The target is shikimate kinase from Enterococcus.

Target sequence: MDSIVLIGFMGAGKTTISKELASTIDYHRVDMDDVLVERIGPINRYFEEHGEASFRQHETKLLKEAVEQSSVIATGGGVILQKENQNVLANKMVIYLKADPEVLIERIRNDKQNIRPNAANKNDGEIKKLFFSREKLYEKLAKVTVDTSYKTPQEIVQEILEKVGL

Starting nanobody (VHH) sequence: QVQLVESGGGLVQPGGSLRLSCAASGRAFDSPWMNWVRQPPGKGLEWVSGIITELGIKTYADSVEGRFTIIRDNDKKMVYLQMTSLKTEDTAVYYCAKGFETDRFIEFKYEGQGTQVTVSS

Predicted starting complex, target first:
Amino acid sequence: MDSIVLIGFMGAGKTTISKELASTIDYHRVDMDDVLVERIGPINRYFEEHGEASFRQHETKLLKEAVEQSSVIATGGGVILQKENQNVLANKMVIYLKADPEVLIERIRNDKQNIRPNAANKNDGEIKKLFFSREKLYEKLAKVTVDTSYKTPQEIVQEILEKVGL
Amino acid sequence: QVQLVESGGGLVQPGGSLRLSCAASGRAFDSPWMNWVRQPPGKGLEWVSGIITELGIKTYADSVEGRFTIIRDNDKKMVYLQMTSLKTEDTAVYYCAKGFETDRFIEFKYEGQGTQVTVSS
């Protein structure tokens, strides 16, 4: 009963694919950002009141709990940046949901749930630079990579099932 | 308490060079994503540069690419911003900041008072 962990840049499809995949294989679905909000309240407020280190402890605790269940886990954007989280993922079925940078930018721009408290402005060039800075780490951690750019959710889930042998 | 302290600002002429320093006490130096942000006079914060600590991957805003270099010094536990070919539009208070990312937003958190860079003739 091994967990499946989805990693990828914002806009890569983690929310949609985790729902479809979890439903298809009858697994529990864990969206880490949603569960963290439920446990500790609005994440940006928690950061302000308790700091980054305290937030990261909650994030790591949740990741450790989630990987011990029959679950499809949609990870938050910063999860892979912490070494301890990378160690937790090292022996798990980690799937990188990859997309072309232009597709990611379009999805980010059209996202209906855009929350931006106290953020510096981001343009397309900055988003691409952030994407490329993460790409090697995603590829290093993943056992399977699936390109989501021009595929339906159903096609992506089917490819995942074939590649993981389910 | 985690502390990020900026220094090294000053008055320089256009075309000049300056190196900013960020002293990171305690665990702040081990933050996975360190950045420089700036606030020009009467404007909001702008992102300038970042480094992903584990891989040493450096990124730069288009306005400073080719002129600025972010540097992490493990021996001194310092993060620097080496600035060259300075322009008047680089005038700002510069802050060292931790990067925070979720699937919903990207934020930069600074803790210090910043360091003033003024580029004028």

All structures and effects on binding described here are computed rather than measured, and they may be mistaken.

The first mutant carries K109R. In the starting design, which is the current lead, binder K109 rests against target F47 and forms a salt bridge with target E48. Predicted binding is essentially unchanged. Arginine keeps both interactions and also packs against E48, while binder L45 picks up target A120. One long, positive side chain seems to do much the same job as the other, and the mutation is not kept.

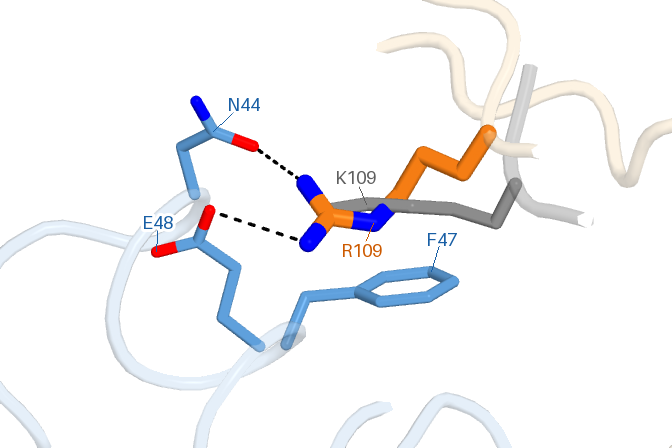
K109R beside target N44, F47 and E48, with the old side chain in gray, the new one in orange and target residues in blue. Here and below, any dashes link polar atoms that lie close in one sampled model; the text goes by what most predictions agree on, which may be fewer bonds.

I52L moves the branch point of a binder side chain that touches target L81 and S133. The mutant comes out level with the current lead in the prediction. Leucine keeps S133 but trades L81 for target R134. Elsewhere, binder L55 reaches target K136, binder F100 loses target I43 and F55, and binder K109 loses its salt bridge. The gains and losses may offset each other, and I52 stays.

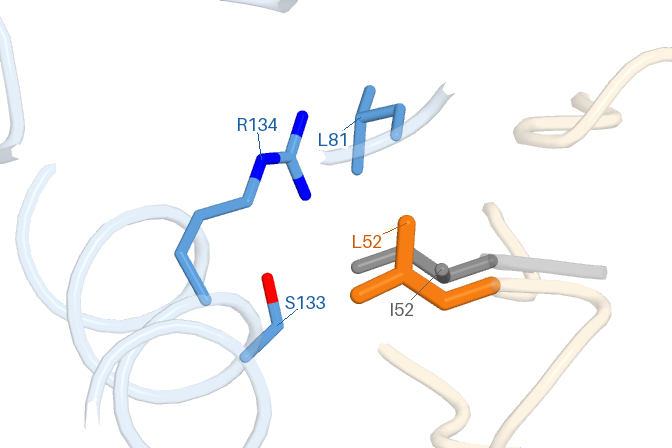
I52L with target L81, S133 and R134.

Binder F100 lies against target I43, F47, F55 and R56, a mostly hydrophobic patch on helical parts of the target, and F100Y adds a hydroxyl to its ring. The modelled interface neither improves nor deteriorates appreciably, so the lead is unchanged. Tyrosine retains only the contact with F47. Losing that much packing at no clear cost hints that the phenylalanine ring gains little from its fit here.

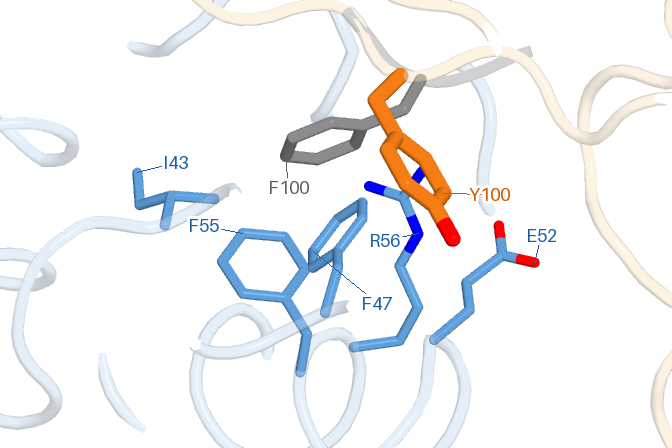
F100Y among target I43, F47, E52, F55 and R56.

R104G removes the binder side chain that forms a salt bridge with D34, on a target helix. Predicted binding is far weaker, and R104 stays. The mutant cannot be placed reliably on the target, so there are no new contacts to read. Loss of the charge pair is a likely cause, although glycine may also make the binder loop too flexible to hold its shape.

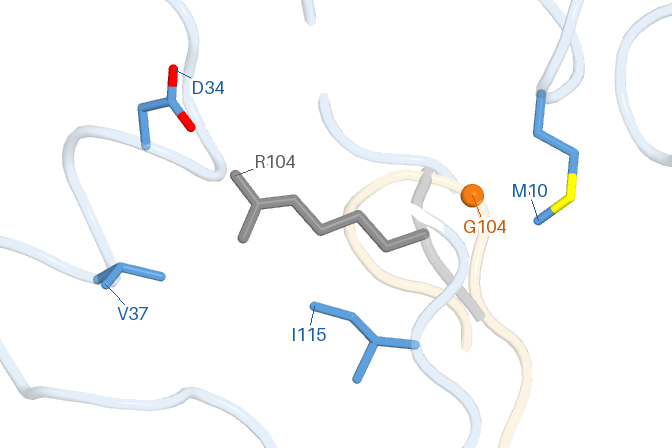
R104G laid onto the current lead's pose, near target M10, D34, V37 and I115.

Next is E101Q. Binder E101 lies against the target loop residues G77 and G78, shares a backbone hydrogen bond with G78 and forms a salt bridge with target R134. This mutant comes out far behind in the prediction and is dropped. No dependable bound arrangement emerges. Glutamine has nearly the shape of glutamate and the same backbone, so the result points to the negative charge, probably through its pairing with R134.

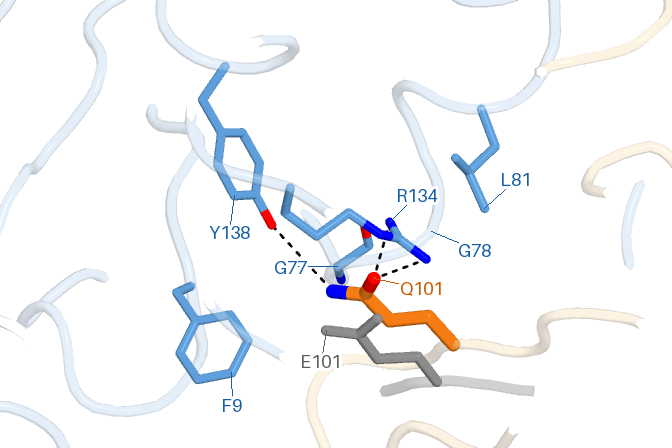
E101Q with target F9, G77, G78, L81, R134 and Y138.

Binder P32 touches target L81, and P32G replaces its ring with glycine. The modelled interaction gets much weaker, and proline is retained. Where the mutant would sit on the target is left uncertain. Glycine offers no nonpolar side chain to put against the target, which plausibly accounts for the loss, and its unusual backbone freedom may add to the cost.

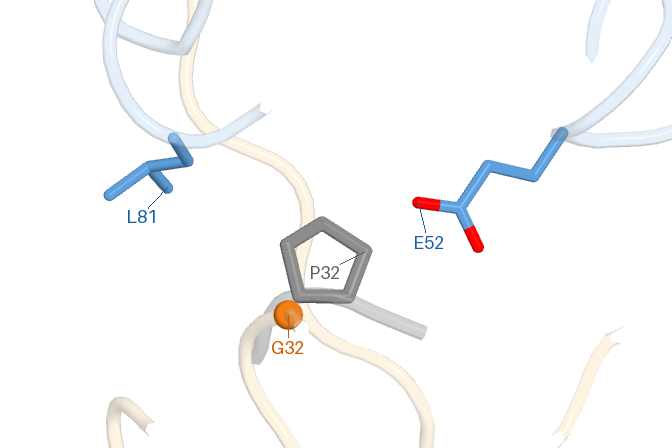
P32G superimposed on the current lead's pose, beside target E52 and L81.

K109Y puts an aromatic ring in place of the binder lysine that contacts target F47 and pairs with target E48. The modelled interface improves, and this mutant becomes the current lead. Tyrosine packs against both F47 and E48, and binder W47 gains contact with target L130. The salt bridge is gone, which suggests that a broad ring on this helical surface is worth more than a charge pair, whose partners can also be satisfied by water.

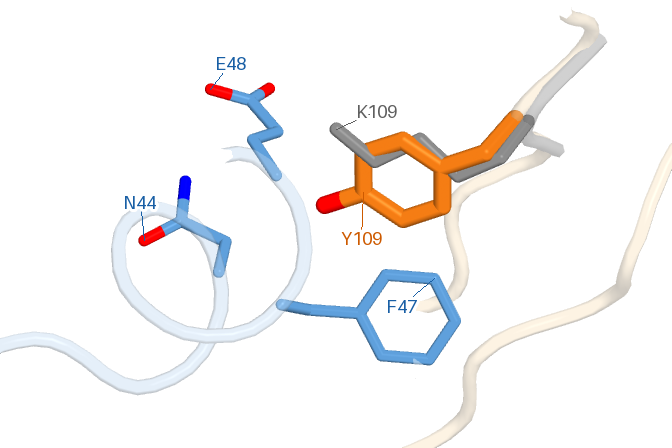
K109Y next to target N44, F47 and E48.

With Y109 now in place, P32K exchanges the binder proline on target L81 for a long, charged side chain. The mutation is predicted to impair binding severely and is not kept. The model finds no convincing complex, so any reason is tentative. Lysine's charge would suit the hydrophobic L81 poorly, and it might also be repelled by nearby target R56.

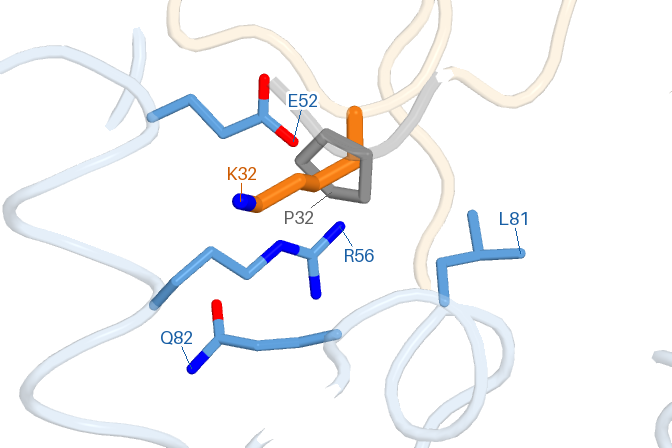
P32K with target E52, R56, L81 and Q82.

P32I presents the same target residue, L81, with a branched hydrocarbon in place of the binder proline. Predicted binding stays about where it is, and so the lead keeps P32. Isoleucine touches target L81 and R56, and its backbone hydrogen-bonds to target E52. Binder E54 swaps its salt bridge with target K83 for a hydrogen bond to that residue's backbone, while binder W33 and I52 lose target R134 and S133, respectively. Position 32 appears to need nonpolar bulk more than the proline ring itself.

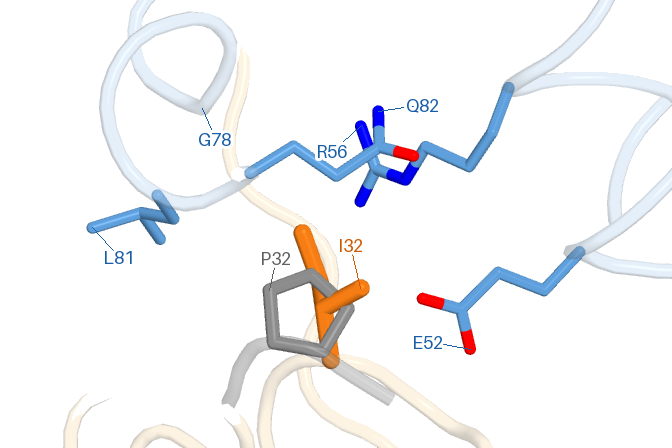
P32I amid target E52, R56, G78, L81 and Q82.

In the current lead, binder W33 lies against L130 and R134 on a target helix. W33E turns this large aromatic residue into a smaller, acidic one. The modelled interface deteriorates sharply, and W33 stays. No trustworthy placement remains to inspect. Although glutamate could in principle pair with R134, it probably cannot replace the broad nonpolar face that tryptophan offers to L130 and to the arginine's side chain.

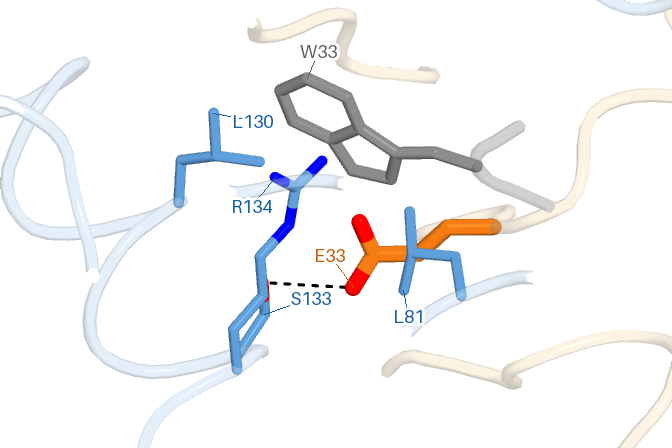
W33E facing target L81, L130, S133 and R134.

T59N alters a binder threonine that rests on target S133, along the same helix. The mutant comes out behind in the prediction and is set aside. Asparagine hydrogen-bonds to S133 but no longer packs against it, and binder F100 gains target R56. A neutral hydrogen bond, made at the expense of bonds to water, may be too little to repay the lost packing.

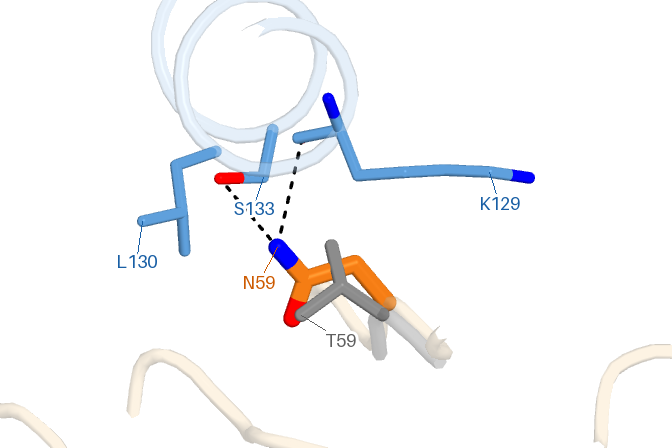
T59N near target K129, L130 and S133.

F100L substitutes a smaller aliphatic side chain for the binder ring, which in the current lead contacts target I43, N44, F47 and F55. Predicted binding is much stronger, and the mutation joins K109Y in the lead. Leucine touches the same target residues. Around it, binder T102 gains target I43, binder Y109 hydrogen-bonds to the backbone of target N44, and binder E107 no longer sits close to the like-charged target E48. The benefit may come from covering the hydrophobic patch with less bulk, which would let the rest of the binder loop settle.

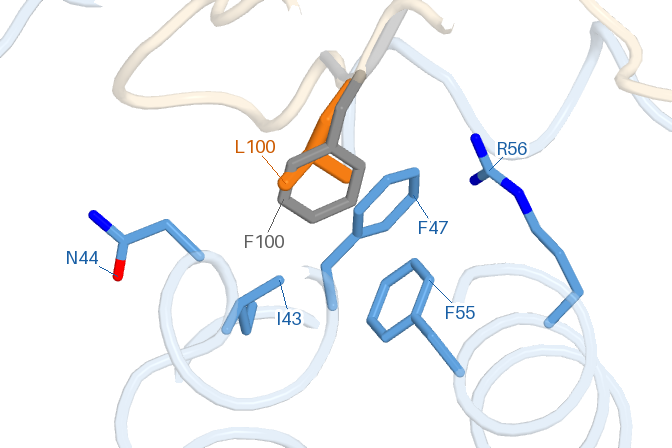
F100L against target I43, N44, F47, F55 and R56.

On this new lead, T59E places a negative charge where the binder threonine touches target S133. The modelled interaction gets stronger, and E59 is carried forward. Glutamate both packs against S133 and hydrogen-bonds to it, and it reaches target R134 to form a salt bridge. Binder E101 also gains packing on R134, while binder I52 loses S133. The comparison with asparagine suggests that reach and charge make the difference, since both side chains supply the hydrogen bond.

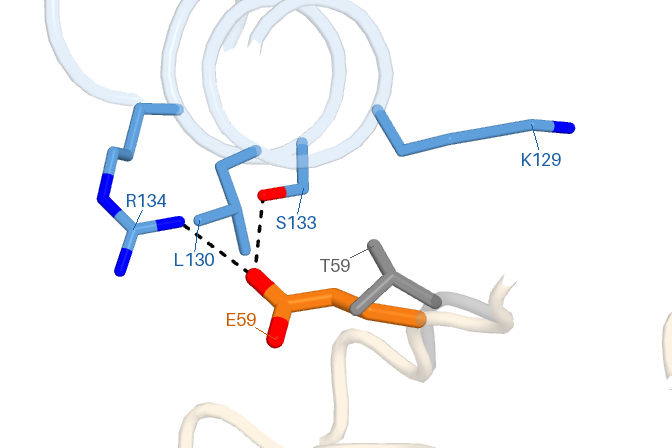
T59E with target K129, L130, S133 and R134.

Binder T102 sits against target I43, and T102H puts an imidazole ring there. Predicted binding is much weaker, so threonine remains. Histidine only grazes target D33, I43 and G77. Its neighbours lose contacts too: binder L100 and F105 come away from target N44, and binder E101 stops packing against target R134. The ring is probably a poor fit for this space and shifts the surrounding loop.

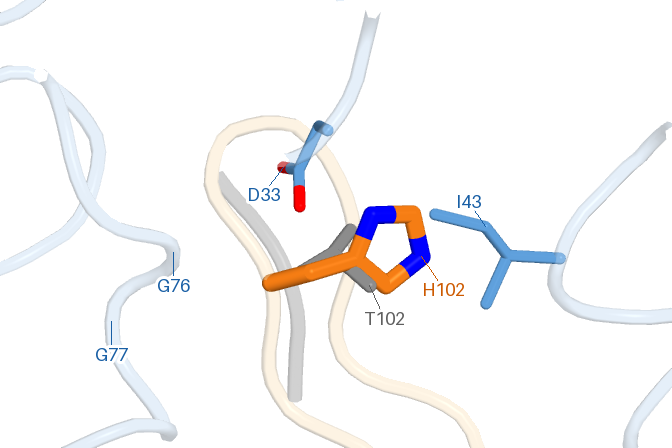
T102H beside target D33, I43, G76 and G77.

D103N neutralizes a binder aspartate that forms a salt bridge with target K14 and hydrogen-bonds through its backbone to target D33. The prediction shows no real difference, and the lead keeps D103. Asparagine preserves the bond to D33, hydrogen-bonds to K14 and to the backbones of target T75 and G77, and packs against target G76. These interactions seem to make up for the salt bridge. An acid-to-amide change can thus be tolerated here while being very costly at nearby binder position 101.

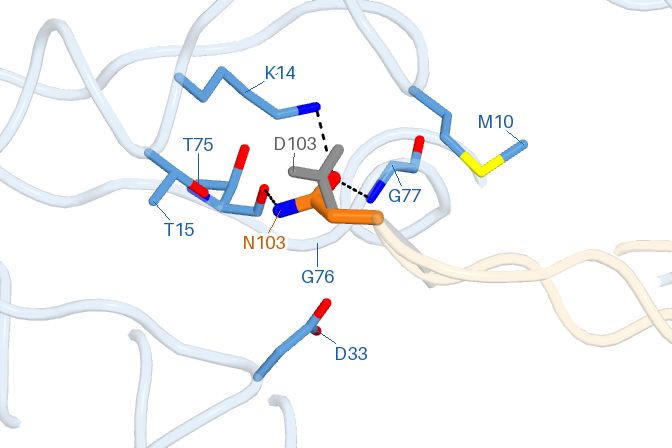
D103N among target K14, D33, T75, G76 and G77.

P32L replaces the binder proline, which now touches target L81 and Q82. The modelled interaction is about as strong as before, and the mutation is not adopted. Leucine contacts target R56 and Q82 but not L81, and its backbone hydrogen-bonds to target E52. Binder E54 gains packing on Q82 and hydrogen bonds with target K83, whereas binder W33, I57 and K98 lose target L81, S133 and E52, respectively. As with isoleucine, a nonpolar replacement appears to redistribute contacts without a net gain.

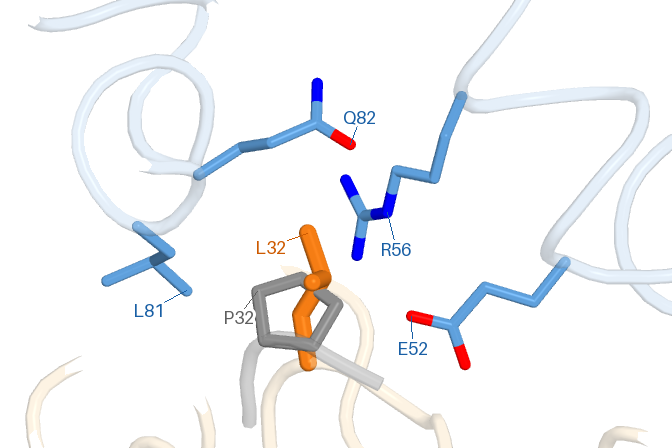
P32L with target E52, R56, L81 and Q82.

The best design of the series is T59E+F100L+K109Y. It comes out far ahead of the starting design in the prediction, and its interface is modelled with confidence.

Final sequence: QVQLVESGGGLVQPGGSLRLSCAASGRAFDSPWMNWVRQPPGKGLEWVSGIITELGIKEYADSVEGRFTIIRDNDKKMVYLQMTSLKTEDTAVYYCAKGLETDRFIEFYYEGQGTQVTVSS

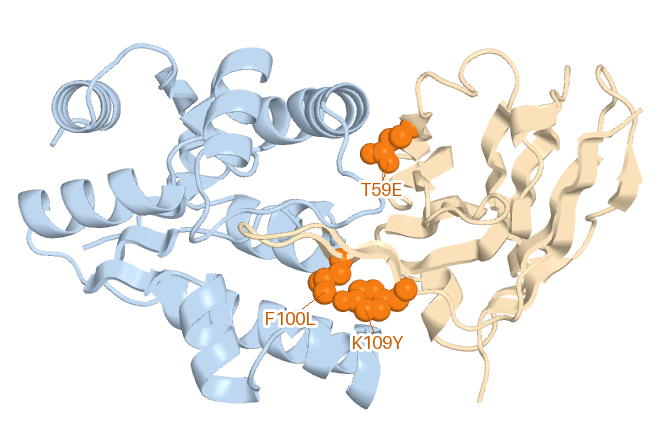
The whole final complex, with the target in pale blue, the binder in pale orange and binder E59, L100 and Y109 as orange spheres.

The predictions favor a binder that covers the target's hydrophobic patch around I43, F47 and F55 with side chains of suitable size and shape. That means leucine over an aromatic ring at binder position 100, a small threonine at 102, and tyrosine over a positive residue at 109. Near target L81 and L130, they favor tryptophan at binder position 33 and a nonpolar residue at 32, where proline, isoleucine and leucine fare similarly. Either isoleucine or leucine serves at binder position 52.

Charge is favored at particular places: binder E101 and E59 toward target R134, and binder R104 toward target D34. Binder position 103, facing target K14, accepts either aspartate or asparagine. The binder changes to avoid, according to the predictions, are neutralizing E101, stripping the side chain from R104, and placing glycine or lysine at 32, glutamate at 33, asparagine at 59 or histidine at 102.